User: What chemical problem does this site pose? The target is a polymerase beta nucleotidyltransferase domain-containing protein from Ignavibacteria.

Target sequence: MKDERLNNIVKILIDKLHPKKLILFGSRGKEVASFNSDYDIAVDTNQISIREKRELKEKIDEIIGLHKFDLVFLKEVEKGFADLIQKTGKVIYER

Starting nanobody: EVQLVESGGGLVQPGGSLRLSCAASGFTSSTYAMAWFRQAPGKEREGVSGIRSSSGDTYYADSVKGRFTISSDNAKNTVYLQMNSLRPEDTAVYYCARILFFISFDDLLENVEYWGKGTLVTVSS

The two are predicted to dock like this:
């Protein structure tokens, strides 16, 4: 099923972050699936500034409406959580 | 420079088989998605099959399921489309495409990064 919001979010992430990898994961809402499900994306990229993170969030907020968006920077989170995401998530982009 | 070069097209009778190849060059060594599209005379270009390199997941248009098989050889940067049980309605120019990303089959066309030149497949008795 096509999800225009998710596609646009992914395009923005690629353009702004130049990531090595993007992983779609669903730690919340997957078992109670609806068209209002949260978007959970993990990214493998170099750390960006707080200002750049704020600007990225603002751009994505314009797209997601009432949905929740969670962006995880794999290099910034606890190793066990990062490993779990990489083990169970769906790689949707890799360069 | 980035290039996608299709080959293997030709004239074949209904029920026959063809194997299309798409050789990619100039790309960085990264996981990406590749797809085949086709365009019949007077019709819009449509997705045929796609493959995600990282997972090996494959996708097919309903009209070709069970007859066509997409595969890849990442060491050769080549994607294949094995077309069996060909029908006259499969007649089209077939295009290889590099996909920036995709989540589902419905995403392929809007996320095409690069197109090949196309190879003609004619299925006629």
């Amino acid at each position: 099923m096509k999800d225009e919001r998710l596609n646009n979010i992914v395009k923005i992430l690629i353009d702004k972050l130049h990531p090595k990898k993007l992983i779609l994961f669903g730690s919340r809402g997957k078992e109670v699936a609806s068209f209002n499900s949260d978007y959970d994306i993990a990214v493998d990229t170099n750390q960006i500034s707080i200002r750049e993170k704020r600007e990225l969030k603002e751009k994505i907020d314009e797209i997601i409406g009432l949905h929740k968006f969670d962006l995880v920077f794999l290099k910034e989170v606890e190793k066990g959580f990062a490993d779990l995401i990489q083990k169970t998530g769906k790689v949707i982009y890799e360069r | 420079e980035v290039q996608l070069v299709e080959s293997g097209g030709g004239l074949v009778q209904p029920g026959g088989s063809l194997r299309l190849s798409c050789a990619a060059s100039g790309f960085t060594s990264s996981t990406y998605a590749m797809a085949w599209f086709r365009q019949a005379p007077g019709k819009e270009r449509e997705g045929v099959s796609g493959i995600r390199s990282s997972s090996g997941d494959t996708y097919y248009a309903d009209s070709v399921k069970g007859r066509f098989t997409i595969s890849s050889d990442n060491a050769k940067n080549t994607v294949y489309l094995q077309m069996n049980s060909l029908r006259p309605e499969d007649t089209a120019v077939y295009y290889c495409a590099r996909i920036l990303f995709f989540i589902s089959f419905d995403d392929l066309l809007e996320n095409v990064e690069y197109w090949g030149k196309g190879t003609l497949v004619t299925v006629s008795s």

Expert: The site spans a helix and a strand, where hydrophobic side chains lie among charged ones. A binder has to cover the former without stranding the latter away from water. All structures here, and all verdicts on whether a mutation strengthens, weakens or maintains binding, are computed rather than measured. Numbering is sequential along each chain. Mutations are always in the nanobody and are made on the template, the best design so far.

User: How does T31D/F102Y/I103F/N111Y fare?

Expert: Thr31 and Phe102 graze the target's Glu94 and Ile92, respectively. Ile103 packs against target Leu6 and Ile92, with a backbone hydrogen bond to Lys90, while Asn111 hydrogen-bonds to target Asn7. Computed binding goes down sharply. No reliable pose emerges, and no single mutation can be blamed.

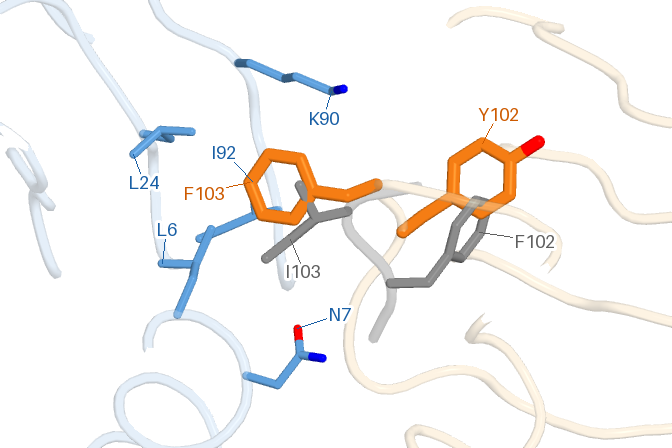
I103F and F102Y near target Leu6, Lys90 and Ile92, with old side chains gray, new ones orange and target residues blue. Throughout, dashed lines are the polar contacts of just the one model drawn; the text counts only contacts that most of the models share.

User: And S30G/F101I/I103F/D107P?

Expert: Besides Ile103, this replaces Ser30, which rests on target Arg95; Phe101, which covers target Asn7, Val10, Lys11, Ile14 and Tyr93; and Asp107, which hydrogen-bonds to that same Asn7. The candidate is predicted to bind far worse. Its placement is uncertain, though proline could plausibly distort the CDR3 loop.

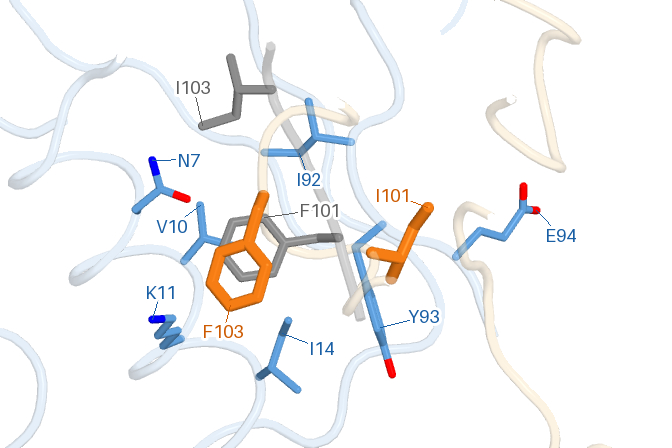
I103F and F101I, overlaid on the template's pose, near target Val10, Ile14, Ile92 and Tyr93.

User: What about S54Y/D107S?

Expert: Ser54 in CDR2 only brushes target Val91 and Glu94, and Asp107 sits against target Asn7. The calculation strongly disfavors the pair. Without a trustworthy pose, their effects cannot be separated.

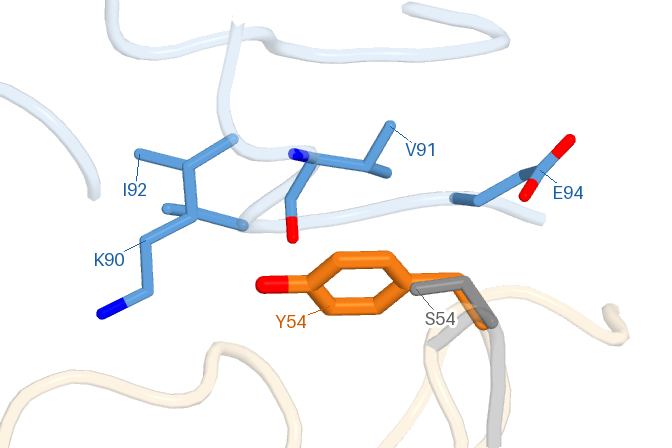
S54Y, overlaid on the template's pose, near target Val91 and Glu94.

User: Suppose the only mutation is D107V, replacing that hydrogen-bond partner of target Asn7.

Expert: Computed binding goes up greatly, and this becomes the template. Val107 packs against Asp3, Glu4 and Asn7 on the target helix. Probably it removes a negative charge from an acidic neighborhood while supplying a compact packing surface. Elsewhere, Thr31 and Arg52 gain hydrogen bonds to the target backbone, while Glu110 loses a salt bridge to target Lys2.

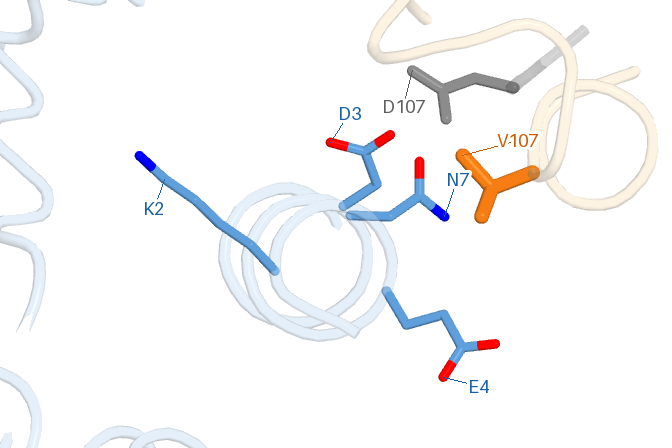
D107V beside target Asp3, Glu4 and Asn7.

User: What does A33F/F102W do?

Expert: Ala33 in CDR1 has no lasting target contact, and Phe102 just reaches target Ile92. This candidate is predicted to bind better and is carried forward. Phe33 packs on Ile92, and Trp102 forms a backbone-to-backbone hydrogen bond with it. Arg52 trades its bond to that backbone for a salt bridge with target Glu94. The loops seem to fit the strand more closely, though neither mutation can take sole credit.

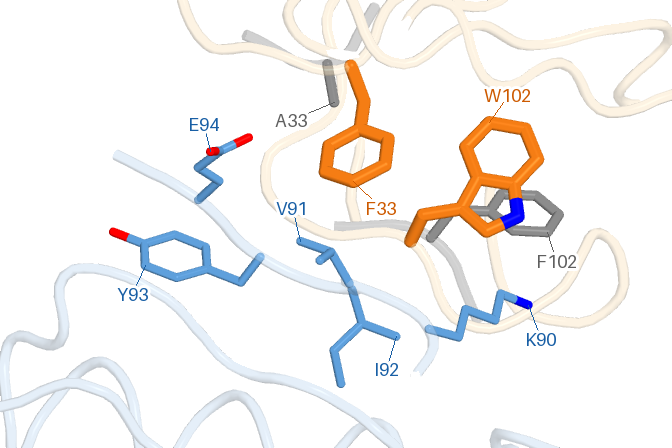
A33F and F102W along target Val91, Ile92 and Tyr93.

User: Leu109 makes no steady contact with the target. What happens with L109E?

Expert: It is predicted to diminish binding greatly. Glu109 does not engage the target either, but Arg52 loses its salt bridge and Ser104 its hydrogen bond to target Asp3, despite gains elsewhere. The effect looks indirect: leucine may help hold CDR3 in shape.

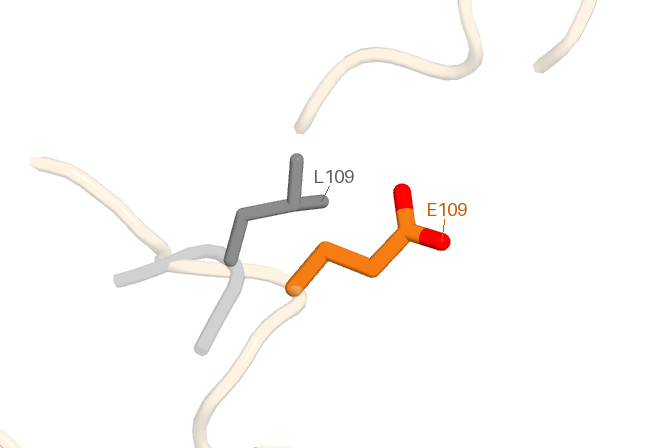
L109E, with no target residue close enough to be drawn.

User: And E110D?

Expert: Glu110 now forms a salt bridge with target Lys11 and a hydrogen bond with Asn7, but lies near the like-charged Glu4. Computed binding stays about the same, so the template is kept. The shorter Asp110 hardly reaches Asn7 or Lys11. Lost attraction and relieved repulsion may cancel.

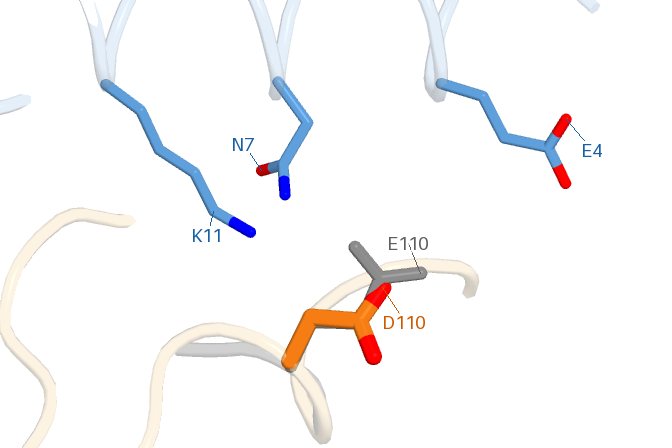
E110D near target Glu4, Asn7 and Lys11.

User: How about T31W/R52E/F101L/S104N?

Expert: Thr31 packs on target Glu94, while Arg52 pairs with that glutamate and leans on Val91. Phe101 spans the target helix and Tyr93, and Ser104 hydrogen-bonds to target Asp3. The set is heavily disfavored by the calculation and has no dependable pose. Reversing a charge beside Glu94 is one possible cause.

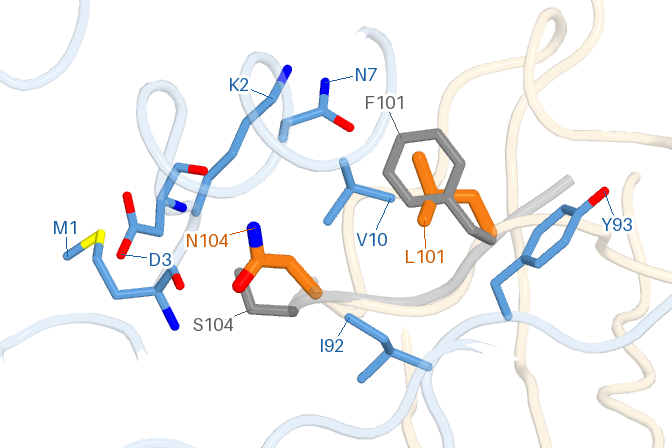
F101L and S104N near target Asp3, Asn7, Val10 and Tyr93.

User: Tyr59 only skims target Lys90 and Val91. What does Y59D do?

Expert: Computed binding goes down steeply. Asp59 makes no steady contact, Arg52 loses its hold on target Val91 and Glu94, and Ile103 comes off target Ile92. Perhaps the tyrosine positions Arg52, or the new carboxylate draws it away.

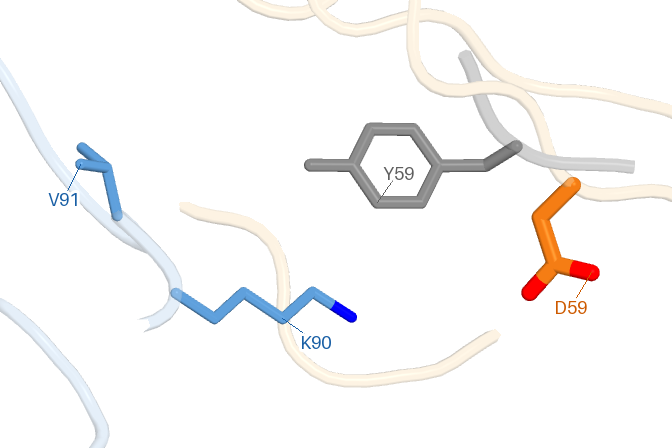
Y59D near target Lys90 and Val91.

User: And Y59G/L100G/S104P/E110Q?

Expert: Along with Tyr59, this replaces Leu100, which packs on target Tyr93; Ser104, the partner of target Asp3; and Glu110, the partner of target Lys11. The candidate is predicted to bind much worse. The model cannot place it with confidence, and the glycines and proline may unsettle the backbone.

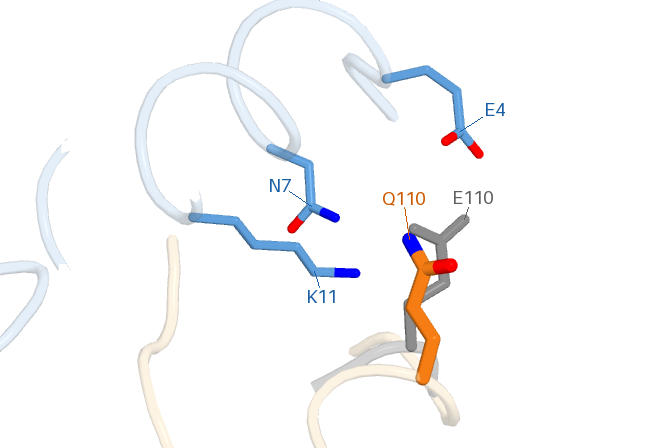
E110Q near target Glu4, Asn7 and Lys11.

User: Val112 has no persistent target contact. How does V112A come out?

Expert: Predicted binding is essentially unchanged, and the template stays. Ala112 also remains clear of the target, and Glu110 no longer crowds target Glu4. This position seems to tolerate a smaller side chain.

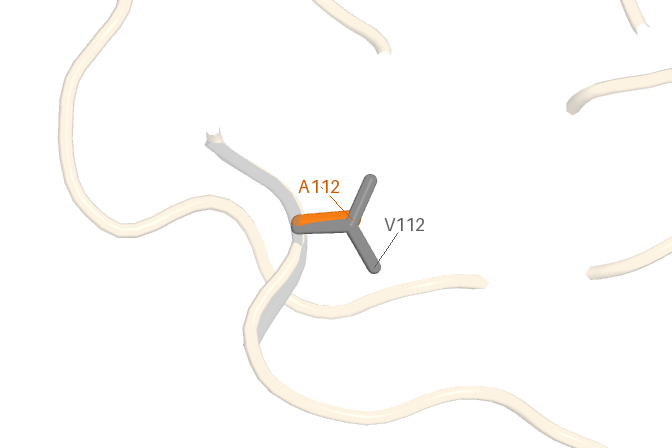
V112A, with no target residue near enough to appear.

User: What about S54T/F101N?

Expert: In this template Ser54 hydrogen-bonds to target Glu94, and Phe101 covers the patch around target Val10 and Ile14. Together the mutations are predicted to diminish binding severely, leaving no credible pose. A polar amide probably suits that patch poorly, but threonine may contribute too.

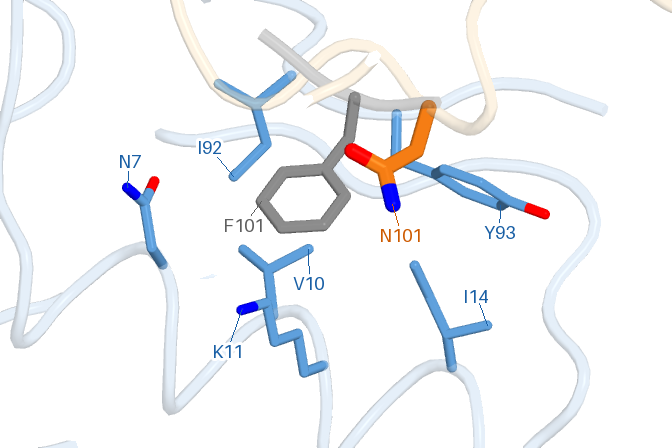
F101N near target Val10, Ile14 and Tyr93.

User: And I103Y by itself?

Expert: Ile103 nestles among target Asp3, Leu6, Asn7 and Ile92, with its backbone bonded to Lys90. The calculation strongly disfavors tyrosine here. It keeps most of those contacts and hydrogen-bonds to the Asp3 backbone, but Ser104 and Val107 both lose Asp3. The ring may be too bulky, which would also fit the earlier candidates containing I103F.

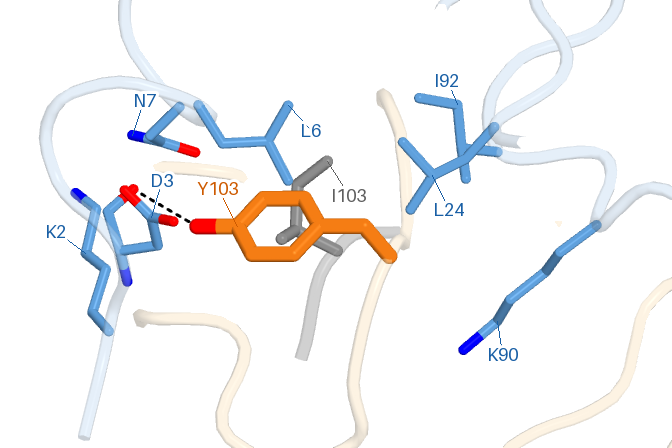
I103Y among target Asp3, Leu6, Asn7 and Ile92.

User: How does T31S/Y32S/F101I/E110D fare?

Expert: Thr31 packs on target Glu94, and Tyr32 has no steady contact. Phe101 lies across the target helix and Tyr93, and Glu110 pairs with target Lys11. Computed binding goes up, making this the template. Ile101 packs on just Val10 and Ile14 of the target, Ser31 and Asp110 make only glancing contact, and Ser32 makes no steady one. Phe33 gains target Val91. The contacts do not clearly explain the gain, but they show that position 101 need not be aromatic.

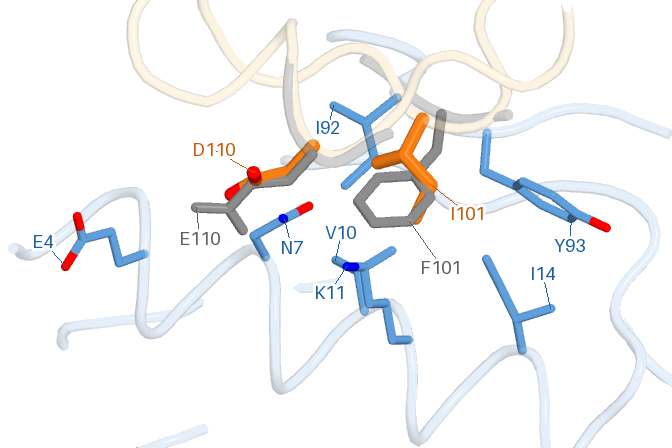
F101I and E110D near target Asn7, Val10, Lys11 and Ile14.

User: And S31R/I101L/S104Y/V107H?

Expert: Ser31 grazes target Glu94, Ile101 sits on target Val10 and Ile14, and Ser104 and Val107 meet the start of the target helix around Asp3. This candidate is predicted to bind far worse, with no convincing pose. Larger side chains at 104 and 107 may crowd the helix.

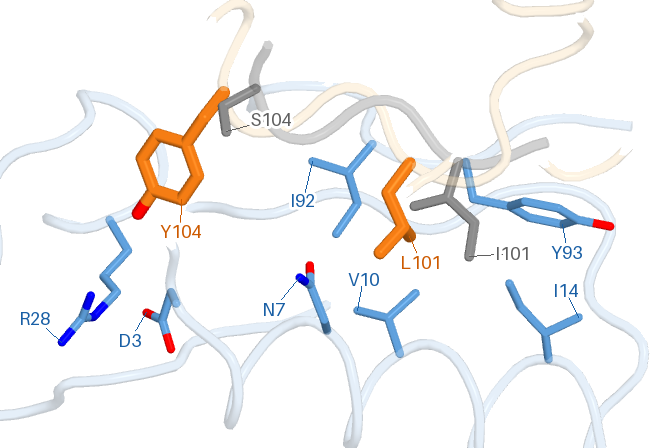
I101L and S104Y near target Asp3, Val10 and Ile14.

User: Asn111 hydrogen-bonds to target Asn7. What does N111E do?

Expert: Computed binding goes down a long way, and the pose becomes unreliable. Glutamate is longer, is charged and lacks the amide's hydrogen-bond donor, so it may spoil the pairing with Asn7. The earlier candidate containing N111Y also removed that amide.

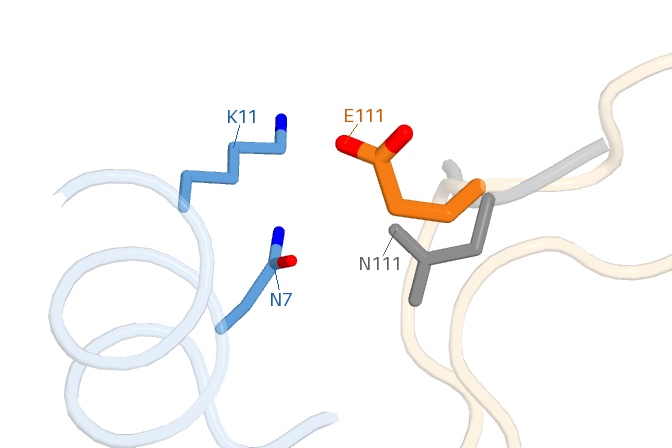
N111E near target Asn7 and Lys11.

User: Which design is best overall?

Expert: The one carrying T31S/Y32S/A33F/F101I/F102W/D107V/E110D. It is predicted to bind far better than the start, with a confidently modelled interface.

Final nanobody: EVQLVESGGGLVQPGGSLRLSCAASGFTSSSSFMAWFRQAPGKEREGVSGIRSSSGDTYYADSVKGRFTISSDNAKNTVYLQMNSLRPEDTAVYYCARILIWISFDVLLDNVEYWGKGTLVTVSS

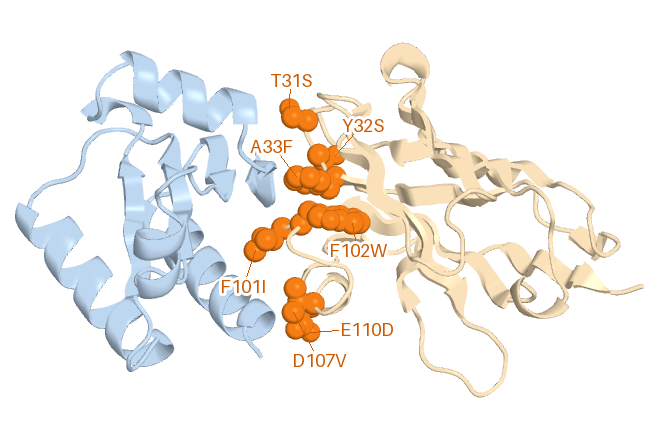
The final complex, with the target pale blue, the binder pale orange and side chains that differ from the start as orange spheres.

User: So what does this target want from a binder?

Expert: The predictions favor a CDR3 that bridges helix and strand with mostly nonpolar side chains. Leu100 lies on target Tyr93, Ile101 on target Val10 and Ile14, and a branched aliphatic Ile103 between target Leu6 and Ile92. The backbones of Trp102 and Ile103 hydrogen-bond to the target strand. The clearest single gain comes from a compact, uncharged valine at 107, beside target Asp3 and Glu4.

Around that core, the favored design has an aromatic Phe33 on the strand, a positive Arg52 and a small Ser54 at target Glu94, Ser104 at target Asp3, and a neutral amide at 111 facing target Asn7. Positions 110 and 112 tolerate modest shortening.

The predictions argue against tyrosine at 103 and against the acidic replacements tried at 59, 109 and 111, even though Tyr59 and Leu109 touch the target little or not at all. Less certainly, since these came only in combinations, they discourage a negative charge at 52, a polar residue at 101, and proline or added bulk at 104 and 107.